Designing a minibinder against a Streptomyces BetI-type repressor domain protein

The target's only tryptophan sat in a helical site lined with leucine, valine and methionine and bordered by charged residues. That target was a BetI-type transcriptional repressor C-terminal domain-containing protein from Streptomyces, and its partner was a 74-residue minibinder. All structures and binding effects here were computed, and none was measured.

Target sequence: MAAVCENAVDNLIDLASIRDAAELLDRVRARHGDHARLMAQVWAEAAVSPDLAAQIRAQLAKDQEKVAGLIRQDRYARGLPDSPDCSGVAGALLAMLTGYSQRLAIGQDFDTPAFRQTLQTLLGDAT

Starting binder: MSARELLERYYREAVELLKKKGIKANPDEIKKLVYFVVFKVLMETVLEGLEVDLEKFAEDLSEELEKVVEEMAQ

Computed backbone of the complex, before any changes:
Amino acid sequence: MAAVCENAVDNLIDLASIRDAAELLDRVRARHGDHARLMAQVWAEAAVSPDLAAQIRAQLAKDQEKVAGLIRQDRYARGLPDSPDCSGVAGALLAMLTGYSQRLAIGQDFDTPAFRQTLQTLLGDAT
Amino acid sequence: MSARELLERYYREAVELLKKKGIKANPDEIKKLVYFVVFKVLMETVLEGLEVDLEKFAEDLSEELEKVVEEMAQ
């Protein structure tokens, strides 16, 4: 089956999807559901399997750079100054989403106002 | 559906794909393949803004399994 997403549509959707913390958390909650527990098992196995860990590190590096690019594009579109460390912010964002997914795996929806505000600050113009 | 049931489902799909492509892999290798694909698809669907649709997600995961298996076959 051919890939569902094309470049033009993906680019427009990507920009919309990365800039709103509430929407991002909703997507993690909706898509990780029953898979959150399987994802927790993936992390556990990666911790004891060097080959799997290496594959996941390589994929995380790709994901981090994609997120960094989306953050930079979003900042440019919003007229914000260039950020010196979009890659670091991307890494922090992915770490927060991973932690949120782990909470979902144990049946805890940790979408608190403080968590949401912190995530929003990473995505955009925090005063 | 439990994590074990999901793993068993995706494991069976991977076995079928590997058999179709003539690739031999032991059970541990197949399990790691499934784990990697699950990780990749879940991370990409969140970041790429795909619609929430569990049936579509299963199709996307199956497509990614097939892609990775094709790369193994070359």

The binder's second helix supplied most of the starting interface. Its Phe39 nestled among the target's Met39, Val42, Trp43, Ile56, Gln59 and Leu60. The binder's first helix covered target Leu38, while the loop after its second helix ran past target Arg31.

1. Carrying Lys40 to His and Met43 to Thr, the binder was predicted to be impaired in binding relative to the start. These second-helix positions had rested against target Gln59 and Asp63, respectively, but the new side chains only grazed them, and the pose shifted. Lost reach was a plausible cause, though neither replacement was tested alone.

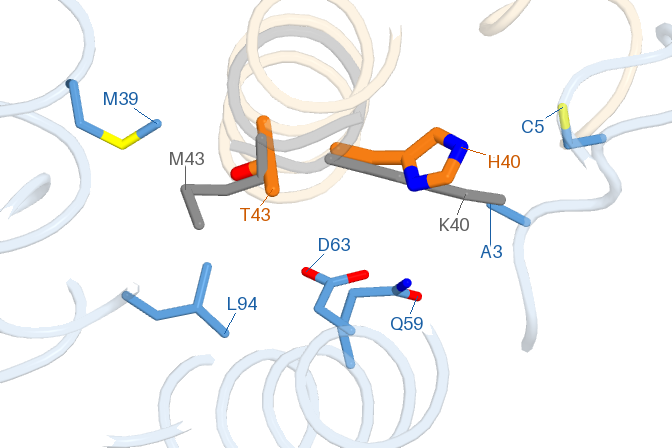
Lys40 to His and Met43 to Thr near target Gln59 and Asp63, with old side chains gray, new ones orange and target residues blue. Throughout, dashed lines are the polar contacts of just the one model drawn; the discussion ignores those that don't recur across predictions.

2. The predicted affinity conferred by Leu7 to Tyr and Leu50 to Pro exceeded that of the start, and both were kept. In the first helix, Tyr7 preserved the contact with target Leu38. In the loop, Pro50 gave up a backbone hydrogen bond to target Arg31, while binder Leu42 and Glu44 gained hydrogen bonds to target His32 and Gln59, respectively. Proline may have usefully stiffened the loop, but the credit could not be divided.

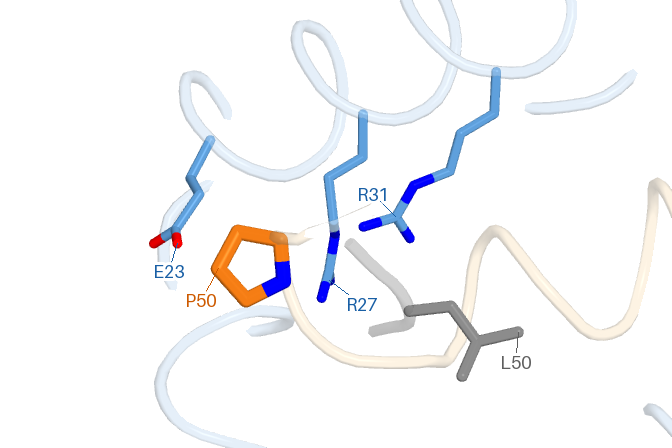
Leu50 to Pro near target Glu23, Arg27 and Arg31, with the old binder laid onto the new pose.

3. Modelled binding after Gly49 to Glu was on par with that of the best design so far, which stayed in place. This loop position kept its backbone hydrogen bond to target Arg31 and added a salt bridge to it. Backbone bonds to target His32 and Arg27 disappeared elsewhere, perhaps cancelling the benefit.

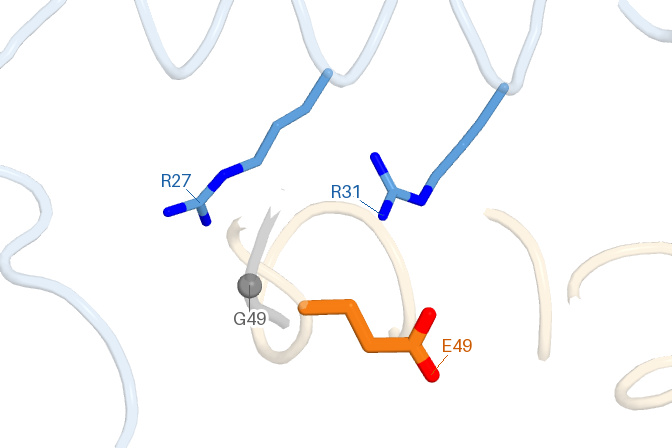
Gly49 to Glu beside target Arg27 and Arg31.

4. With Met1 to Pro and Gly49 to Glu, the binder was essentially unchanged in predicted binding from the best design so far, and neither was kept. Pro1 sat more closely against target Asp34 than methionine had. Glu49 held the backbone bond to target Arg31 but made no salt bridge this time, suggesting that the charge pair was not a firm one.

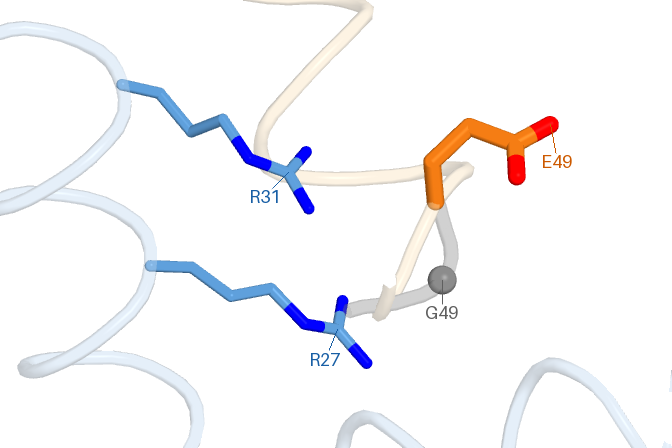
Gly49 to Glu in this mutant, with target Arg27 and Arg31.

5. The computed affinity conferred by Asn26 to Asp and Leu42 to Tyr roughly equalled that of the best design so far, so both were dropped. Loop position 26 had no lasting contact with the target in either form. On the second helix, Tyr42 stayed against target His35 and Met39, reached Ala36 and hydrogen-bonded to Ser101, but lost leucine's contacts with target His32. It looked like an even trade.

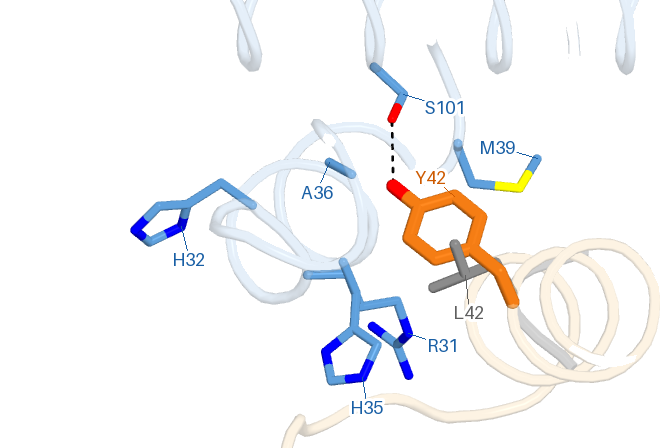
Leu42 to Tyr among target His32, His35, Ala36, Met39 and Ser101.

6. Binding after Lys40 to Arg and Pro50 to Asn was predicted to match that of the best design so far, and the mutant was set aside. Arg40, long and positive like lysine, still lay against target Gln59 and added a hydrogen bond to it. Asn50 made a backbone bond to target Arg31 as binder Gly49 lost its own, so that interaction simply moved along the loop.

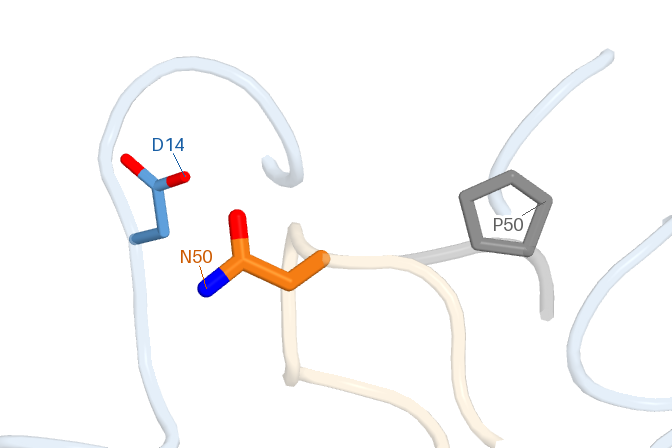
Pro50 to Asn with target Asp14, the old binder superimposed on the new pose.

7. Carrying Val46 to Thr and Glu48 to Ser, the binder was computed to bind about as well as the best design so far, which was retained. Threonine is close to valine in shape, and Thr46 kept the contact with target Val28 while hydrogen-bonding to His32. Ser48 kept a backbone bond to target Arg27 but lost the one to Arg31. This end of the second helix apparently tolerated small polar residues without profiting from them.

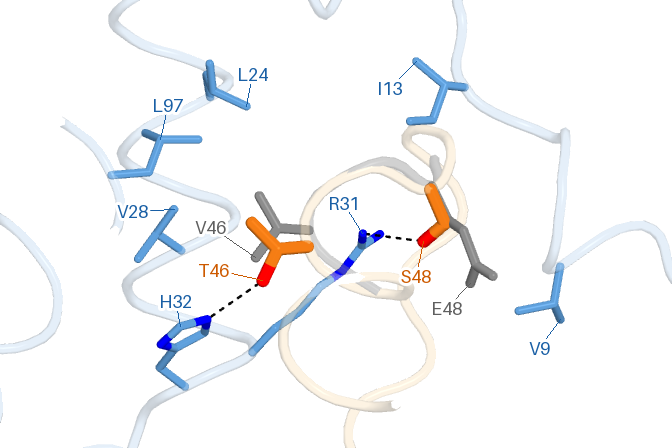
Val46 to Thr and Glu48 to Ser near target Leu24, Val28, Arg31 and His32.

8. The predicted affinity conferred by Lys32 to Met, Lys40 to Pro and Glu44 to Asp trailed far behind that of the best design so far. The mutant could not be placed reliably, so its contacts were unknown. Previously, binder Lys32 had hydrogen-bonded to target Ser49 and paired with Asp51, while binder Lys40 and Glu44 had met target Gln59. Methionine cannot form a salt bridge, and a mid-helix proline could have distorted the main binding helix.

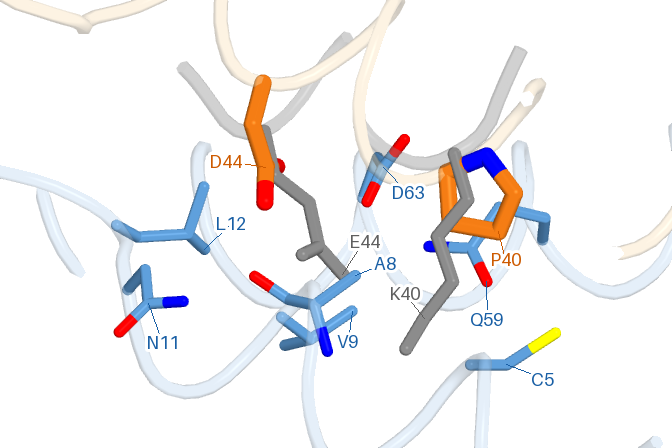
Glu44 to Asp and Lys40 to Pro, with target residues including Gln59 and Asp63.

9. Modelled binding after Tyr11 to Arg, Val46 to Ile and Glu48 to Phe was far worse than that of the best design so far. Ile46 stayed against target Val28 and His32, and Phe48 found target Leu12, Ile13 and Leu70, but both positions lost their backbone bonds to the target. The binder moved, shedding first-helix contacts with target Asp34, Arg37 and Leu38. Its position 11 made no consistent contact before or after, so any effect of that arginine was presumably indirect.

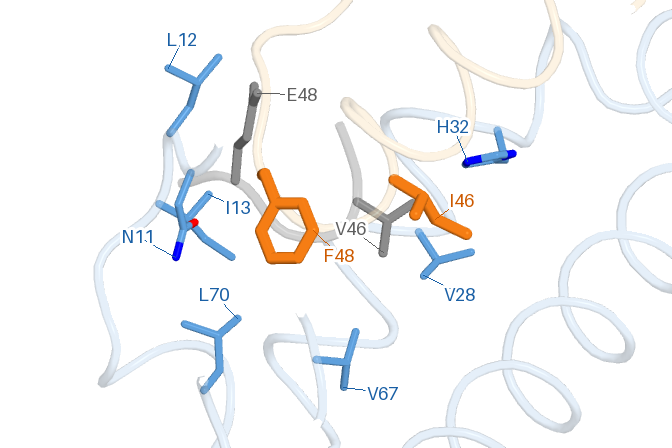
Glu48 to Phe and Val46 to Ile near target Leu12, Ile13, Val28, His32 and Leu70.

10. Carrying Met1 to Pro alone, the binder was level in predicted binding with the best design so far, and the proline was not kept. As in mutant 4, a glancing touch on target Asp34 became a closer contact. Nothing else changed, suggesting that this contact at the binder's tip was worth little.

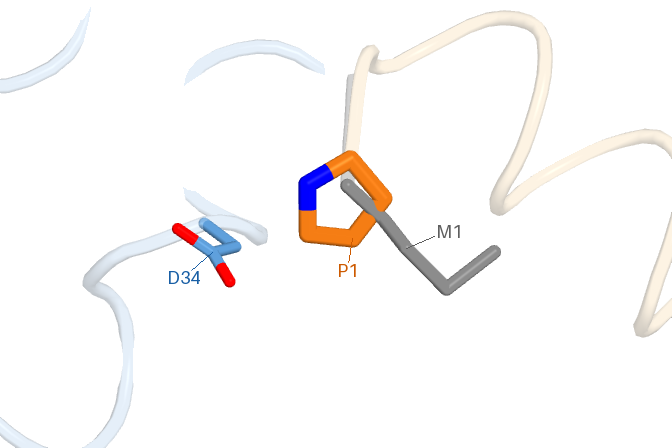
Met1 to Pro beside target Asp34.

11. The computed affinity conferred by Val46 to Ile, Glu48 to Phe and Gly49 to Glu surpassed that of the best design so far, and all three were carried forward. Ile46 lay against target Val28 and Arg31, and its backbone, like that of Glu49, bonded to target Arg27. Phe48 traded backbone bonds for contact with target Lys66, Val67 and Leu70, a largely nonpolar surface suited to a ring. Binder Leu47 also reached target Ser17 and Leu94. Ile46 and Phe48 had appeared in mutant 9, and Glu49 alone had been neutral, so the gain seemed to depend on the combination.

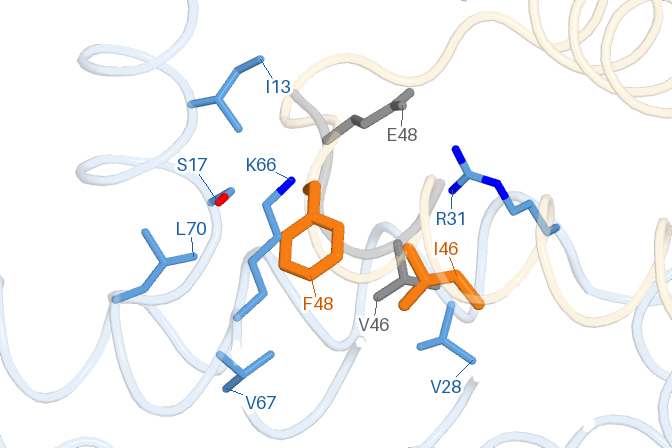
Val46 to Ile and Glu48 to Phe with target Val28, Arg31, Lys66, Val67 and Leu70.

12. Predicted binding after Leu47 to Val was worse than that of the best design so far, now mutant 11. Leucine had touched target Asp63, Val67 and Leu94, but valine reached only Val67, and the backbone bond to target Ser17 vanished. Binder Ile46 and Glu49 also lost their bonds to target Arg27. This single replacement suggested that leucine's extra length helped seat the whole end of the helix.

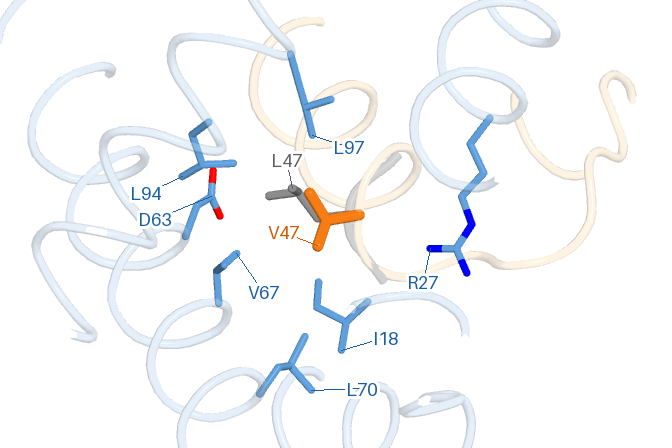
Leu47 to Val near target Arg27, Asp63, Val67 and Leu94.

13. With Lys31 to Arg, Leu47 to Trp and Phe48 to Leu, the binder was impaired in modelled binding relative to the best design so far. Arg31 on the binder preserved a salt bridge to target Glu45. Trp47 kept leucine's side-chain partners but lost the backbone bonds to target Ser17 and Arg27. Leu48 merely brushed target Lys66 and left Val67 and Leu70. Too much bulk at 47 or too little at 48 could have been responsible.

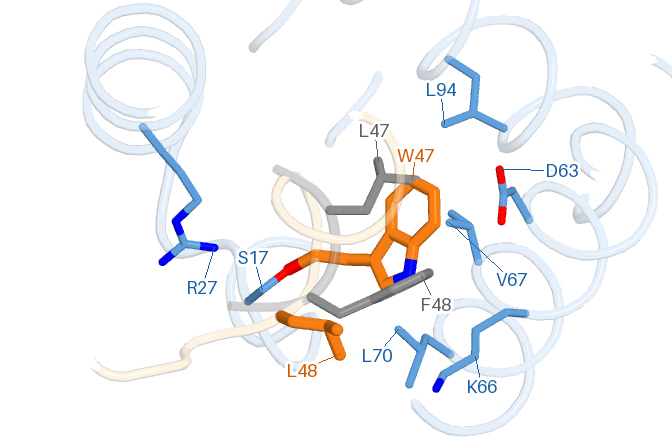
Leu47 to Trp and Phe48 to Leu among target Asp63, Lys66, Val67, Leu70 and Leu94.

14. The predicted affinity conferred by Val38 to Phe exceeded that of the best design so far, and the replacement was kept. From the middle of the second helix, valine had met only target Leu38, whereas the ring spanned target His35, Leu38 and Met39. That broader cover apparently outweighed losses on the first helix, including the hydrogen bond from binder Tyr10 to target His35.

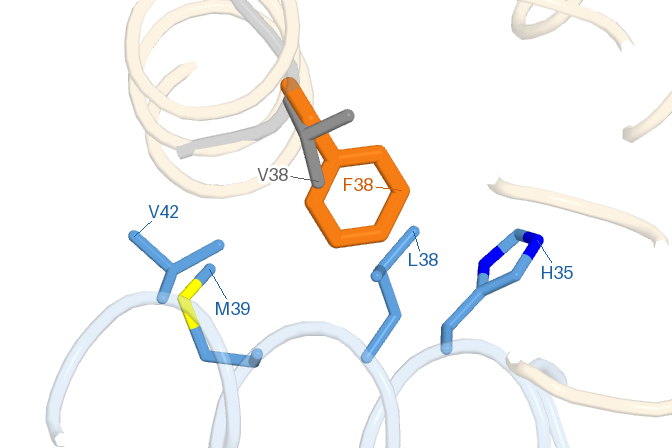
Val38 to Phe with target His35, Leu38, Met39 and Val42.

15. Computed binding after Ala3 to Arg, Phe38 to Ile and Leu42 to Tyr was weaker than that of the best design so far, now mutant 14. Arg3 added hydrogen bonds to target Asp34 and Gln41, and Tyr42 again bonded to target Ser101. Ile38, however, exchanged target His35 and Met39 for Val42, and binder Lys32 lost its bond to target Ser49. The new polar contacts may have been too little to repay the missing ring.

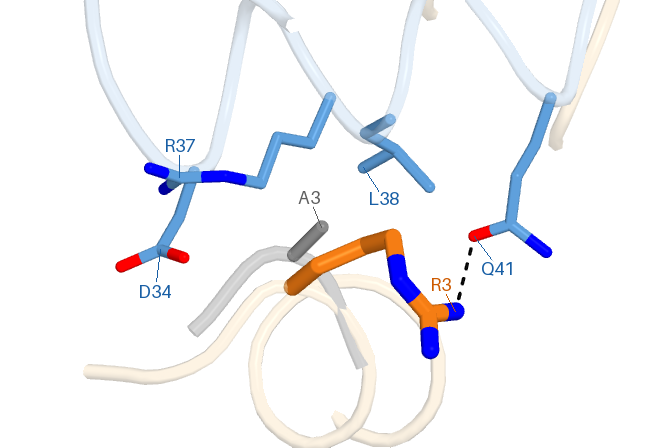
Ala3 to Arg near target Asp34, Arg37, Leu38 and Gln41.

16. Carrying Phe39 to Met, Lys40 to Asn and Phe57 to Leu, the binder was predicted to be severely impaired relative to the best design so far. No trustworthy arrangement of the complex emerged. Binder Phe39 had filled the pocket by target Trp43, Lys40 had lain along target Gln59, and Phe57 on the third helix had covered target His35. Losing the pocket's ring was a natural suspect, but it was never isolated.

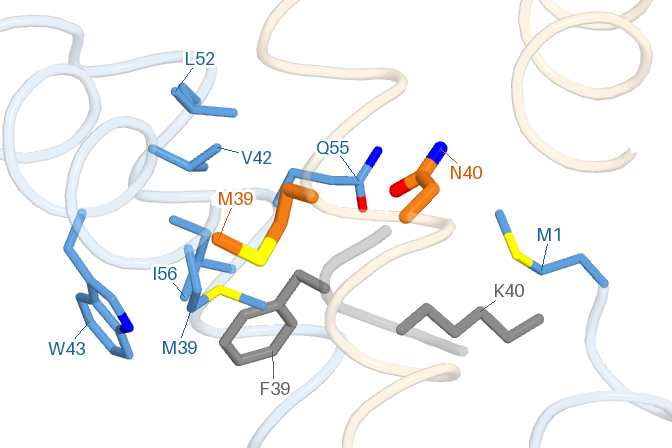
Phe39 to Met and Lys40 to Asn with target Met39, Val42, Trp43 and Ile56.

17. The modelled affinity conferred by Leu6 to Ile and Lys40 to Asn fell far short of that of the best design so far. Ile6 kept target Leu38 but lost His35, while Asn40 still touched target Gln59. Binder Tyr7, Lys32 and Tyr35 let go of target Leu38, Ser49 and Leu52, respectively, though other contacts formed. The contacts hardly explained so large a drop; both new residues favor helices less than the old ones, which might have contributed.

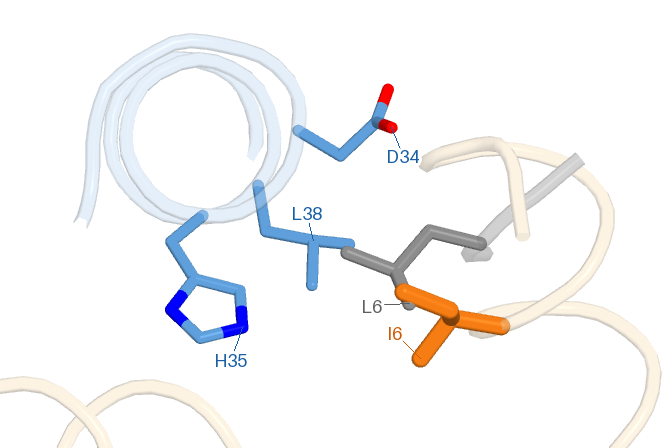
Leu6 to Ile beside target Asp34, His35 and Leu38.

18. Binding after Phe36 to Tyr, Phe38 to Thr and Ile46 to Phe was predicted to be far worse than that of the best design so far. Tyr36 stayed on target Gln55, and Phe46 reached target Leu97 but lost the backbone bond to Arg27. Thr38, like isoleucine before it, touched target Leu38 and Val42 while missing His35 and Met39. That again fitted a preference for a ring at binder position 38, although the other replacements could have shared the blame.

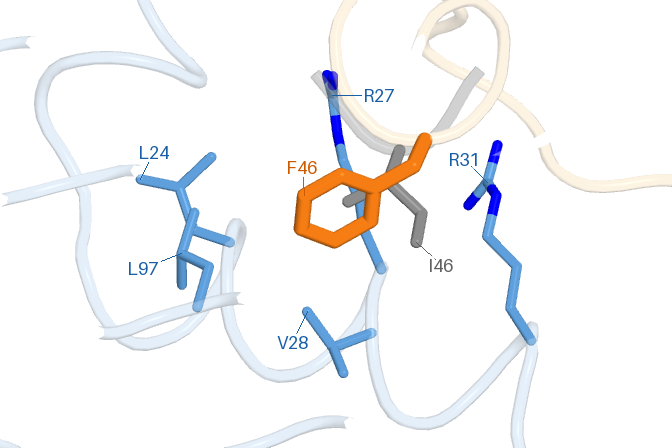
Ile46 to Phe among target Leu24, Arg27, Val28, Arg31 and Leu97.

The best design overall was mutant 14, which combined Leu7 to Tyr, Val38 to Phe, Val46 to Ile, Glu48 to Phe, Gly49 to Glu and Leu50 to Pro. Its interface was modelled with confidence, and its predicted binding was far better than that of the start.

Final binder: MSARELYERYYREAVELLKKKGIKANPDEIKKLVYFVFFKVLMETILFEPEVDLEKFAEDLSEELEKVVEEMAQ

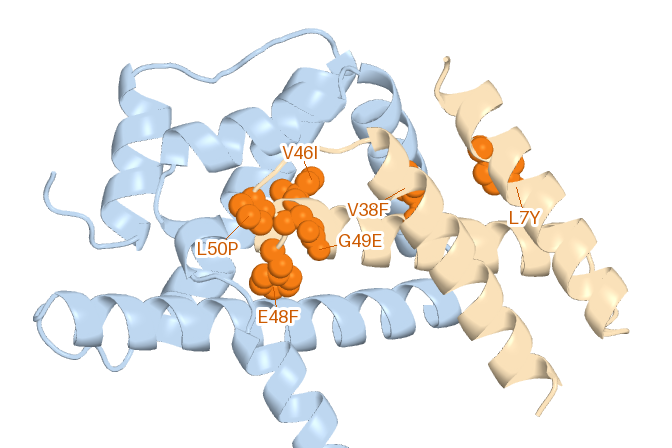
The final complex, with the target pale blue, the binder pale orange and side chains that differ from the start as orange spheres.

Against this target, the predictions favored a helix with large nonpolar side chains in two areas. In the middle, binder Phe39 occupied the pocket by target Trp43, and Phe38 covered target His35, Leu38 and Met39. At the end, binder Ile46, Leu47 and Phe48 spread over target Val28, Val67, Leu70 and Leu94. The cleanest evidence, from single replacements, supported phenylalanine over valine at 38 and leucine over valine at 47. Around that core, the favored design placed Leu6 and Tyr7 on target Leu38, Lys31 and Lys32 opposite target Glu45 and Asp51, and a long positive side chain at 40 beside target Gln59.

The predictions argued against shrinking binder position 47 and, from combined mutants only, against removing the ring at 38 or 39 or putting histidine, asparagine or proline at 40. Extra hydrogen bonds or salt bridges at the rim were no assurance of a gain, and the clearest predicted reward came from covering more of the target's nonpolar surface.